# Mutational analysis of an antibody Fv against a DUF7698 protein

The target is a DUF7698 domain-containing protein from Eubacteriales.

Target sequence (residues cited without a prefix): MKNHFEALYQRHTELKARFQTAKAANDTEAMEQVRAERKALDESIEAEGSAFARIYDLYESAKDRGNEHIDICECYDYRDEGSLITCLRELGIEAFTFSSRWSSAVESAWTFTKLGCTLMGMVEINSQTTNWDGDGYEKCHAYLFKIQ

Starting Fv (heavy chain H: and light chain L:, each numbered sequentially): VH: EVKLHQSGAELVNPGASVKISCKAPGYLFNQRAMEWVKQRPGHGLEWIGEIYPALDDPNYNEKFKDKATFTADTSSNTAYMQLSSLTSDDSAVYYCAKGVFLYWGQGTTVTVSS VL: DIELTQSPSSMYASLGERVTITCKASQDVSNVLNWFQQKPGKSPKTLIYHATLLADGVPSRFSGSGSGQDYSLIISSLEFEDMGIYYCLQSLVTPSTFGGGTKLELK

Backbone model:
């Protein structure tokens, strides 16, 4: 299952590189082909279900930012923690981070524990925000959970 | 829930320009197209176009190519649509959407004064 | 451009009634078709995506069916809160296009 996410990520990476090459060559036909292939790939991901698609978006974001684990950020719908954890288990994902700064973050962390996740501690991860120099990401703090 | 937050309502003069913003969660902003949609009473819903922020690739409906300009700011996870040379036909509610039209913004009402 | 023809354009229905709204595409859209609801003064809310998949938080009385060019939105037992306008949308072929809408009113 984690090979499936890696395959999707590799495909997205290949499409991005092909687009950059086509754009540099001013090859509008190749650019249109990449757009069509990206759209088809995105539709296939959505067809797996919204929970799958959302987790993949988090996976791709984590990979692009150089994070070791998927981060369940504060904008993820926490009312779905049960189906999130079930989906992560089915995908063979063993750990995730949680980087919420909302006052409800403790209650979410408690809910993950009730769902069979173990709080391993606090870690530093790359956030969604680019740093001042534009060559990396601002760091933020997150809870690290292991999925049992 | 996923939330897209759009800029507020605009009352503008004919011939002016307006710029509408739409902010998405960062993990979603770069990974999927941002769609733009126009809604007017009696004219239904119309797709204006989309932008893939990761590719810096705006793609316009031919009907709107001379009306709308898309930009994206990846550092703020915000997309922009500028509407130029406004007329009364541009008075509408404008929506952004993400996730292949799974998530919608709250809408931005543009009113072009007579 | 792909035309989406919704039927009916408007209807009245009673609480508890089964409601079916159809969307016919001018060409095959390969299940890349969404249904959304819009209540007066509100933004769209997606109900069904990829023709048959229920969006998160949407009541199970909503379902979608169809393939190719012919699609349906079904409300198994109409509730008072289901009043509004329903649209189909295809996003397989650029430009993305919308149905004309179906206004659902309670008797």
């Amino acid at each position: 299952m984690k090979n499936h996410f890696e395959a999707l990520y590799q495909r997205h990476t290949e499409l991005k590189a092909r687009f950059q090459t086509a754009k540099a060559a001013n090859d509008t036909e190749a650019m249109e082909q990449v757009r069509a292939e990206r759209k088809a790939l995105d539709e296939s991901i959505e067809a797996e279900g919204s929970a799958f698609a959302r987790i993949y978006d988090l996976y791709e974001s984590a990979k692009d930012r150089g994070n070791e684990h998927i981060d369940i950020c504060e904008c993820y719908d926490y009312r779905d923690e049960g189906s999130l954890i079930t989906c992560l288990r089915e995908l063979g994902i063993e750990a995730f981070t949680f980087s919420s700064r909302w006052s409800s973050a403790v209650e979410s962390a408690w809910t993950f524990t009730k769902l069979g996740c173990t709080l391993m501690g606090m870690v530093e991860i790359n956030s969604q925000t680019t740093n001042w120099d534009g060559d990396g990401y601002e760091k933020c703090h997150a809870y690290l959970f292991k999925i049992q | 829930e996923v939330k897209l937050h759009q800029s507020g309502a605009e009352l503008v003069n004919p011939g002016a320009s307006v710029k509408i913003s739409c902010k998405a969660p960062g993990y979603l902003f770069n990974q999927r197209a941002m769609e733009w949609v126009k809604q007017r009473p009696g004219h239904g819903l119309e797709w204006i176009g989309e932008i893939y922020p990761a590719l810096d690739d705006p793609n316009y409906n031919e009907k709107f190519k001379d009306k709308a300009t898309f930009t994206a700011d990846t550092s703020s996870n915000t997309a922009y649509m500028q509407l130029s040379s406004l007329t009364s036909d541009d008075s509408a509610v404008y929506y952004c959407a993400k996730g292949v039209f799974l998530y919608w913004g709250q809408g931005t009402t543009v009113t072009v004064s007579s | 451009d792909i035309e989406l023809t919704q039927s009916p354009s408007s209807m009245y229905a009673s609480l508890g009634e089964r409601v079916t709204i159809t969307c016919k595409a001018s060409q095959d859209v390969s299940n890349v078709l969404n249904w959304f609801q819009q209540k007066p003064g509100k933004s769209p809310k997606t109900l069904i995506y990829h023709a048959t998949l229920l969006a998160d938080g949407v009541p199970s009385r909503f379902s979608g069916s169809g393939s190719g060019q012919d699609y349906s939105l079904i409300i198994s037992s109409l509730e008072f809160e289901d009043m509004g306008i329903y649209y189909c949308l295809q996003s397989l072929v650029t430009p993305s296009t919308f149905g004309g809408g179906t206004k659902l009113e309670l008797k």

All structures and changes in binding described here are computed predictions, not measurements.

## 1. H:Val100Lys/H:Leu102Pro/L:Ser91Thr

H:Val100 rests against Glu43 and Glu46, H:Leu102 grazes Glu46, and L:Ser91 makes a backbone hydrogen bond to Lys39. The candidate ranks level with the starting Fv, which remains the parent sequence. The lysine only brushes Lys39 and Glu46, without forming a salt bridge, and the proline has no steady contact. Threonine keeps the bond to Lys39, as expected of a main-chain interaction, and L:Leu92 adds another.

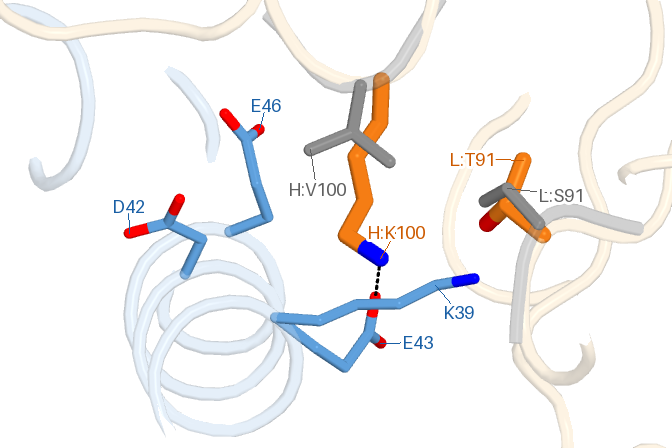
H:Val100Lys/L:Ser91Thr, with old side chains gray, new ones orange, and target residues Lys39, Asp42, Glu43 and Glu46 blue. Here and below, any dashes link polar atoms that lie close in one sampled model; a bond that most other predictions lack is treated as absent in the text.

## 2. H:Arg32Trp/H:Tyr52Trp/H:Ala54His

H:Arg32 forms a salt bridge with target Asp57, H:Tyr52 lies against Arg38, and H:Ala54 grazes Lys16. This candidate ranks far lower. It cannot be placed confidently on the target, so its contacts are unknown. Losing a charge pair while adding bulky rings is a plausible cause.

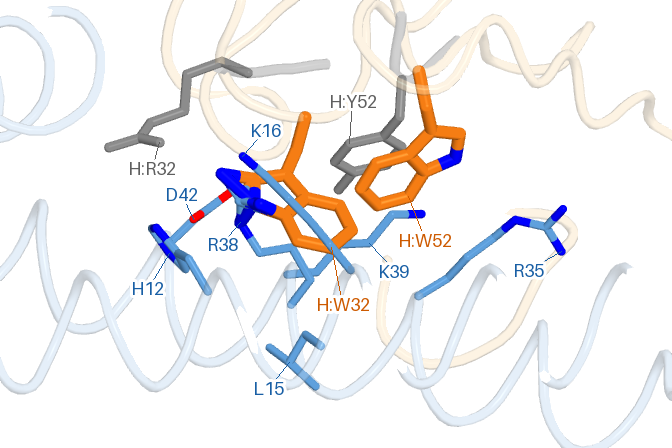
H:Arg32Trp/H:Tyr52Trp near target Lys16, Arg38 and Asp42.

## 3. H:Tyr103Asn/L:Asp56Tyr/L:Leu92Phe

L:Asp56 hydrogen-bonds to Ser50 and pairs with Arg54, while H:Tyr103 and L:Leu92 lightly touch Arg54 and Lys39, respectively. The ranking is essentially unchanged, and the parent sequence stays. L:Tyr56 hydrogen-bonds to Asp77 and Asp80, perhaps compensating for the aspartate's lost interactions. The other new residues make little or no contact.

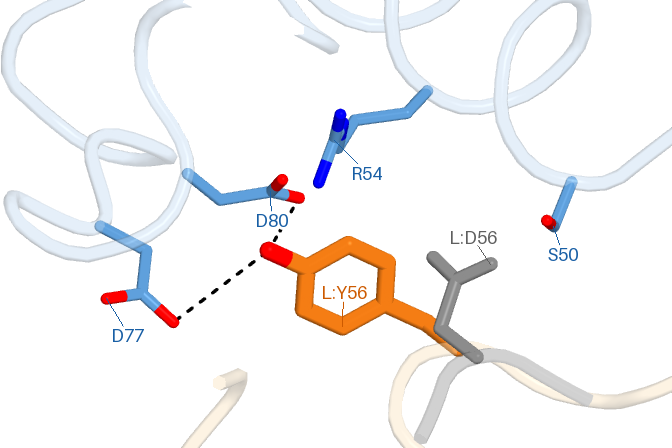
L:Asp56Tyr with target Ser50, Arg54, Asp77 and Asp80.

## 4. H:Gly26Tyr/H:Tyr103Ser/L:Tyr49Asp

H:Gly26 skims Gln128 and H:Tyr103 skims Arg54. The framework residue L:Tyr49 covers Glu46, Gly49 and Ser50 and bonds to the Ser50 backbone. The combination ranks lower. H:Tyr26 gains packing with Arg65, Cys73, Cys75 and Gln128, but H:Tyr27 loses contact with target Asp57. L:Asp49 replaces an aromatic contact with a negative charge beside Glu46, which probably repels it.

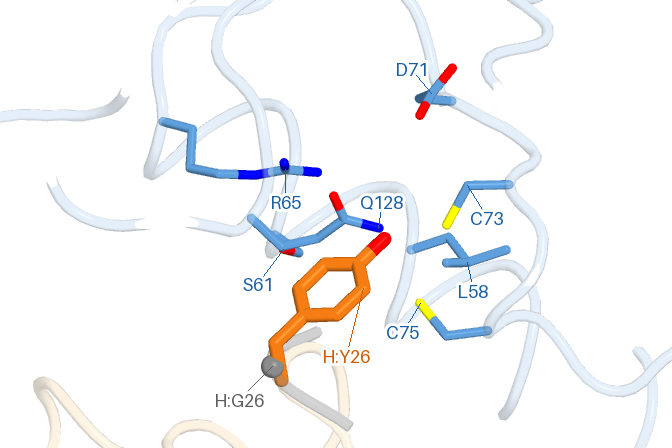
H:Gly26Tyr among target Arg65, Cys73, Cys75 and Gln128.

## 5. H:Arg32Ala/H:Glu50Lys/H:Ala54Val/H:Asp57Tyr

H:Arg32 pairs with target Asp57, whereas the binder's H:Asp57 pairs with Arg35 and touches Phe19. H:Glu50 just reaches Lys39, and H:Ala54 just reaches Lys16. The result ranks far lower, and no reliable complex emerges. Removing salt bridges and placing a lysine near Lys39 may spoil the match of charges.

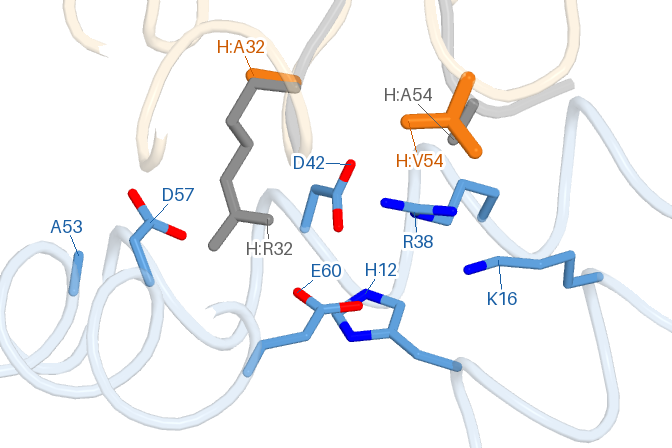
H:Arg32Ala/H:Ala54Val superimposed on the parent's pose, with target Lys16, Arg38 and Asp57.

## 6. H:Leu55Arg/H:Asp56Asn/L:Ser91Arg

H:Leu55 sits against Lys16 and Phe19, while H:Asp56 and L:Ser91 make backbone hydrogen bonds to Lys23 and Lys39, respectively. These mutations rank far lower and leave the binding orientation uncertain. Each makes the binder more positive beside a target lysine, suggesting electrostatic repulsion.

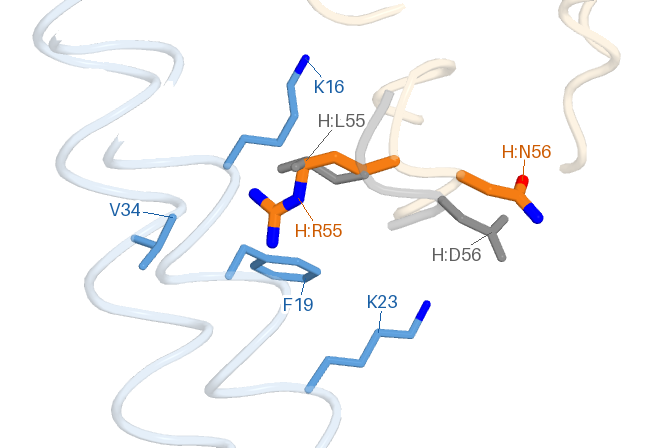
H:Leu55Arg/H:Asp56Asn superimposed on the parent's pose, with target Lys16, Phe19 and Lys23.

## 7. H:Tyr52Asp/H:Ala54Leu/L:Tyr49Trp

H:Tyr52 contacts Arg38, H:Ala54 grazes Lys16, and L:Tyr49 spans Glu46, Gly49 and Ser50. The candidate ranks lower. H:Asp52 pairs with Arg38, H:Leu54 meets His12 and Arg38, and L:Trp49 covers Glu43, Glu46 and Ala47. However, the bond to the Ser50 backbone disappears, L:His50 leaves Ala47, and H:Arg32 approaches the like-charged Arg54. These costs may outweigh the gains.

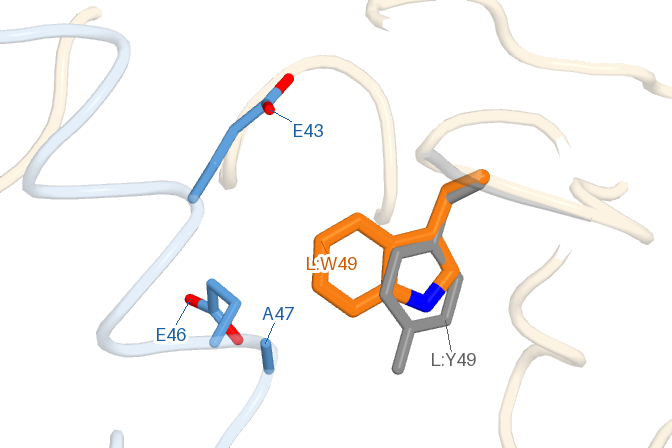
L:Tyr49Trp with target Glu43, Glu46 and Ala47, the parent binder overlaid on the new pose.

## 8. H:Gln31Arg/H:Ala54Met/H:Leu55Asp/H:Gly99Arg

H:Gln31 touches Glu60 and hydrogen-bonds to Asp64 and, through its backbone, Arg38. H:Leu55 contacts Lys16 and Phe19, while H:Ala54 skims Lys16 and H:Gly99 skims Glu46. This candidate ranks higher and becomes the parent sequence.

H:Arg31 lies against His12 and forms salt bridges with Glu60 and Asp64. H:Arg99 pairs with Glu46, despite nearby Arg54. H:Asp55 and H:Asp57 both pair with Arg38, and backbone bonds link H:Met54 to Lys16 and H:Asp55 to Gln20. Better charge complementarity probably explains the gain, although no mutation is tested alone.

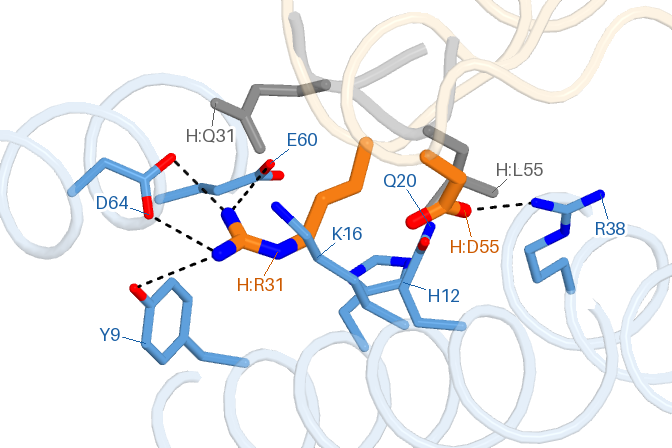
H:Gln31Arg/H:Leu55Asp with target His12, Gln20, Arg38, Glu60 and Asp64.

## 9. H:Ala33Pro/H:Val100Ser/L:Thr94Asn

H:Ala33 has no stable target contact, H:Val100 now only brushes Glu43 and Glu46, and L:Thr94 grazes Lys39. The set ranks higher and is carried forward. L:Asn94 hydrogen-bonds to Lys39, the mutated heavy-chain positions gain no contacts, and H:Asn59 loses its packing with Arg35. The new bond may help, as might loop stiffening by proline.

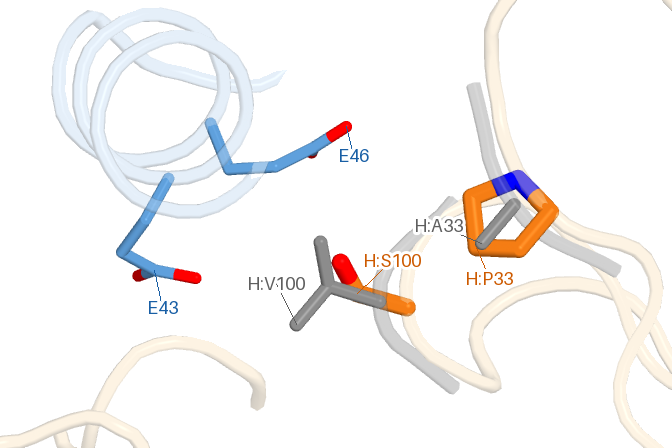
H:Val100Ser/H:Ala33Pro with target Glu43 and Glu46.

## 10. L:Leu33Arg/L:Leu92Gly/L:Pro95His

Of these residues, only L:Leu92 engages the target, through a backbone bond to Lys39. Ranking higher, the candidate replaces the parent sequence. Glycine loses that bond, and neither L:Arg33 nor L:His95 makes steady contact.

Elsewhere, H:Arg31 gains a backbone bond to Glu60, and H:Arg99 meets Ala53 and pairs with target Asp57. Links from H:Glu1 to Arg79, H:Asn30 to Glu60 and H:Asp55 to Gln20 lose their polar bonds. The local contacts do not explain the gain, which may reflect a change in how the Fv sits.

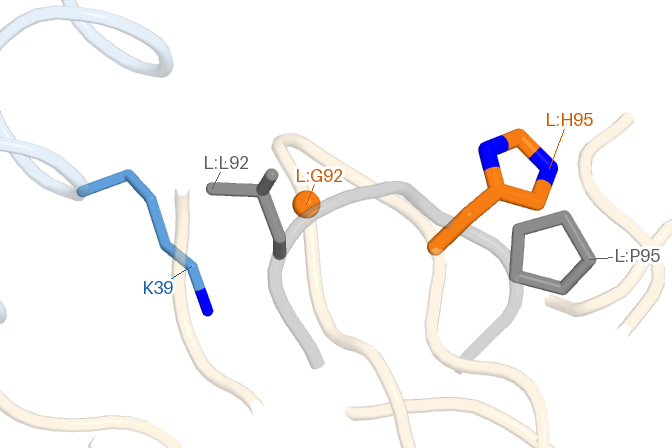
L:Leu92Gly/L:Pro95His with target Lys39.

## 11. H:Arg32Ile/H:Met54Ala/H:Asp55Gly/L:Asn94Tyr

H:Arg32 now touches Asp42 and bridges target Glu46 and Asp57. H:Met54 skims Lys16 and Gln20, H:Asp55 contacts Phe19 and pairs with Arg38, and L:Asn94 bonds to Glu32. The candidate ranks far lower. L:Tyr94 preserves the Glu32 bond, H:Ala54 still skims Lys16, and H:Gly55 gains a backbone bond to Lys23. The salt bridges lost at H:32 and H:55 are the likeliest cost.

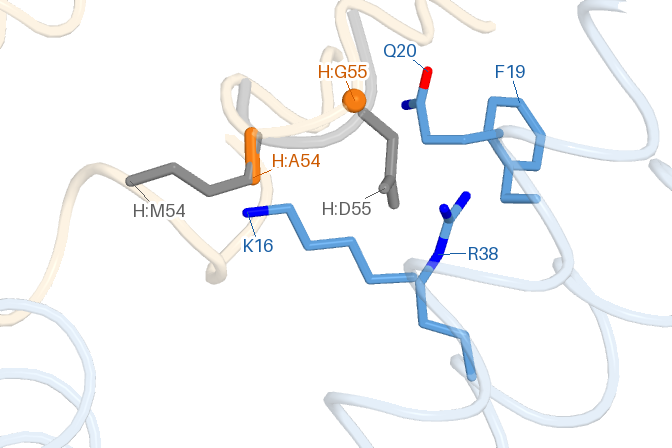
H:Asp55Gly/H:Met54Ala beside target Lys16, Phe19, Gln20 and Arg38.

## 12. H:Asn30Ile/H:Arg32Leu/L:Asp56Gly/L:Gly92Ala

H:Asn30 bonds to target Asp57 and touches Glu60, H:Arg32 bridges Glu46 and Asp57, L:Asp56 engages Ser50 and Arg54, and L:Gly92 grazes Lys39. Together the mutations rank lower. None of the replacements makes more than a glancing contact, probably because nonpolar residues cannot satisfy these charged and polar partners.

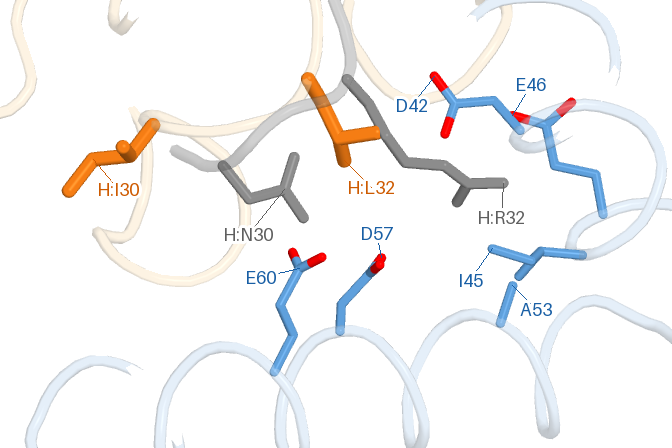
H:Arg32Leu/H:Asn30Ile with target Asp42, Glu46, Asp57 and Glu60.

## 13. H:Arg31Gln/H:Arg99Gly/L:Asn94Thr

These mutations restore starting residues. H:Arg31 pairs with Glu60 and Asp64, H:Arg99 pairs with target Glu46 and Asp57, and L:Asn94 bonds to Glu32. The reversion ranks lower. H:Gln31 retains only packing with His12, and the other restored residues disengage. This supports the joint value of the arginines and asparagine without separating their contributions.

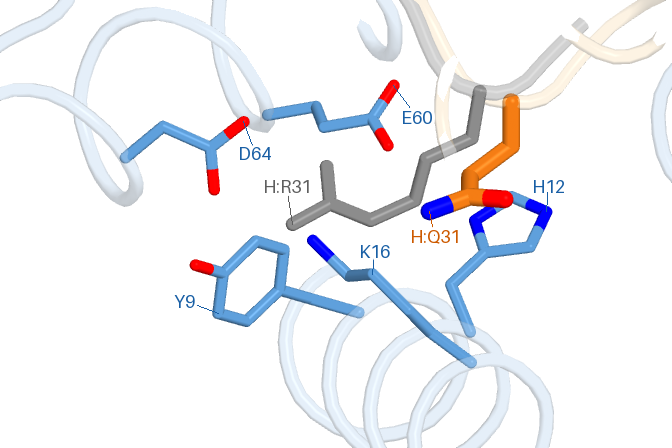
H:Arg31Gln near target His12, Glu60 and Asp64.

## 14. H:Gly26Leu/H:Tyr27Gln/H:Asn59Pro/L:Leu53Tyr

H:Gly26 makes a backbone bond to Gln128, and H:Tyr27 nestles against Leu58, Glu74 and Cys75. H:Asn59 skims Arg35, and L:Leu53 contacts Ala47. This combination ranks far lower. L:Tyr53 adds a bond to the Ala47 backbone, but H:Leu26 merely rests against Gln128, H:Gln27 contacts only target Asp57 and Leu58, and H:Pro59 disengages. H:Asn30 and H:Arg31 also lose hydrogen bonds, suggesting a disturbed CDR-H1 loop.

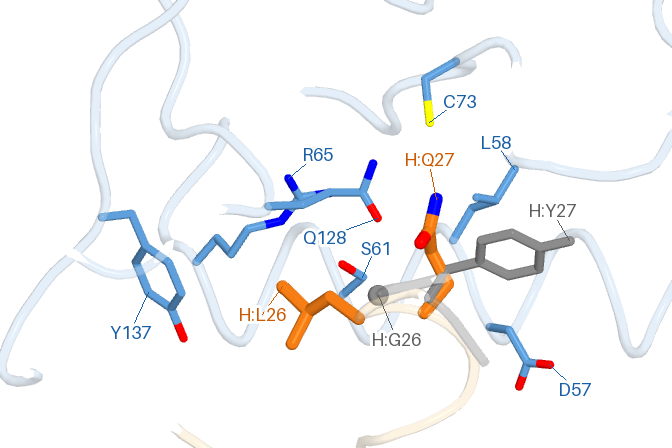
H:Tyr27Gln/H:Gly26Leu with target Asp57, Leu58 and Gln128.

## 15. H:Leu28Asn/L:Leu53Glu/L:Val93Pro

H:Leu28 brushes target Asp57, L:Leu53 contacts Ala47, and L:Val93 lies across Arg35, Ala36 and Lys39. The candidate ranks far lower. H:Asn28 remains peripheral, L:Glu53 leaves Ala47, and L:Pro93 only grazes Lys39. Lost light-chain packing may be responsible, along with hydrogen bonds lost from H:Asn30 and H:Arg31.

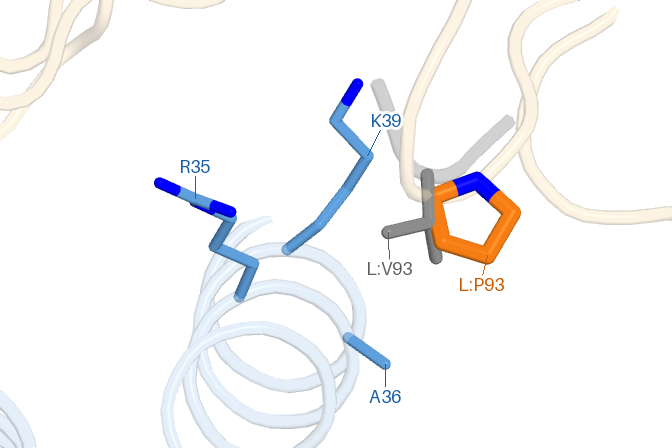
L:Val93Pro beside target Arg35, Ala36 and Lys39.

## 16. H:Tyr27Leu/H:Tyr52Lys/H:Leu102Trp/L:Gly92Ala

H:Tyr27 contacts Leu58, Glu74 and Cys75, and H:Tyr52 lies against Arg38. H:Leu102 and L:Gly92 just reach Glu46 and Lys39, respectively. The result ranks far lower, with no dependable placement on the target. Repulsion between H:Lys52 and Arg38 is one possible cause, and lost aromatic packing is another.

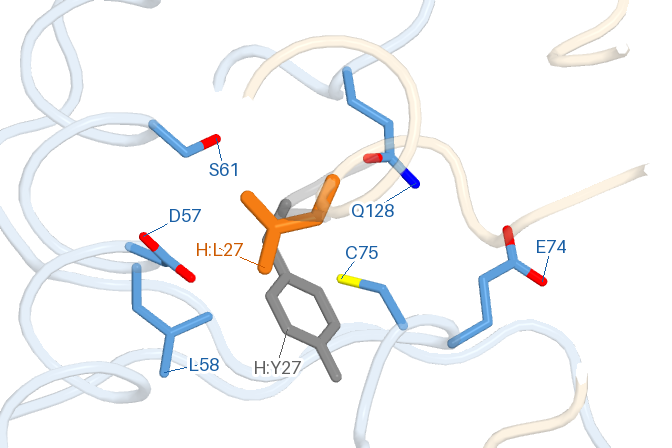
H:Tyr27Leu with target Leu58, Glu74 and Cys75.

## 17. H:Tyr27Phe/L:Asn31Phe/L:Leu53Phe/L:Gly92Lys

H:Tyr27 meets Leu58, Glu74 and Cys75, and L:Leu53 meets Ala47, while L:Asn31 skims Glu43 and L:Gly92 skims Lys39. The candidate ranks lower. The mutated light-chain positions keep similar contacts, and H:Phe27 trades Glu74 for target Asp57. H:Asn30 loses its hold on Asp57 and Glu60, and H:Arg31 loses its backbone bond, so a shift in CDR-H1 may contribute.

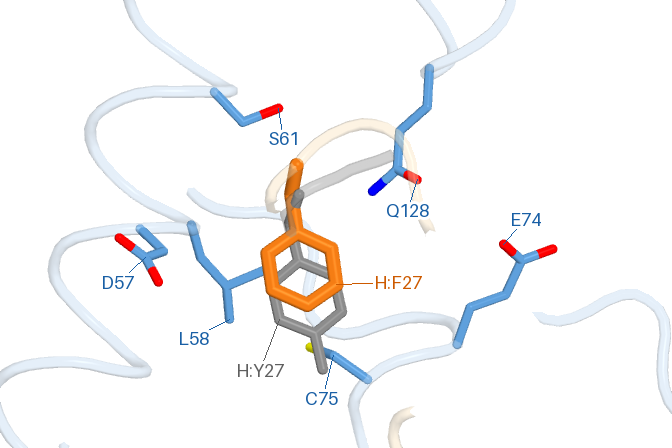
H:Tyr27Phe with target Asp57, Leu58, Glu74 and Cys75.

## The final design and the target's preferences

Candidate 10 is the best overall, ranking far higher than the starting Fv, with a confidently predicted interface. It combines the mutations of candidates 8, 9 and 10.

Final sequence: VH: EVKLHQSGAELVNPGASVKISCKAPGYLFNRRPMEWVKQRPGHGLEWIGEIYPMDDDPNYNEKFKDKATFTADTSSNTAYMQLSSLTSDDSAVYYCAKRSFLYWGQGTTVTVSS VL: DIELTQSPSSMYASLGERVTITCKASQDVSNVRNWFQQKPGKSPKTLIYHATLLADGVPSRFSGSGSGQDYSLIISSLEFEDMGIYYCLQSGVNHSTFGGGTKLELK

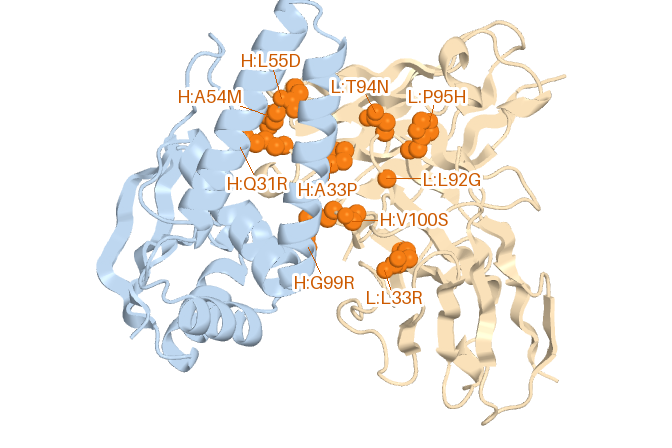
The final complex, with the target pale blue, the binder pale orange, and side chains that differ from the start as orange spheres.

The predictions favor a binder that matches the target's acidic and basic patches separately, although grouped mutations make each positional preference an inference. Arginines at H:31, H:32 and H:99 suit the acidic patch of Glu46, Asp57, Glu60 and Asp64. Aspartates at H:55, H:56 and H:57 suit the basic patch of Lys23, Arg35 and Arg38.

Around these charges, the predictions favor tyrosines at H:27, H:52 and L:49, with aliphatic packing from L:Leu53 and L:Val93. Hydrogen bonds from H:Gly26, H:Asn30 and L:Asn94 accompany the best ranking, whereas L:56 appears able to exchange partners.

Predicted binding is poorer in candidates that remove H:Arg32, make CDR-H2 more positive, put an acid beside Glu46, or give up the packing at H:27 or L:93. New contacts are best avoided when they come at the expense of the CDR-H1 bonds to target Asp57 and Glu60.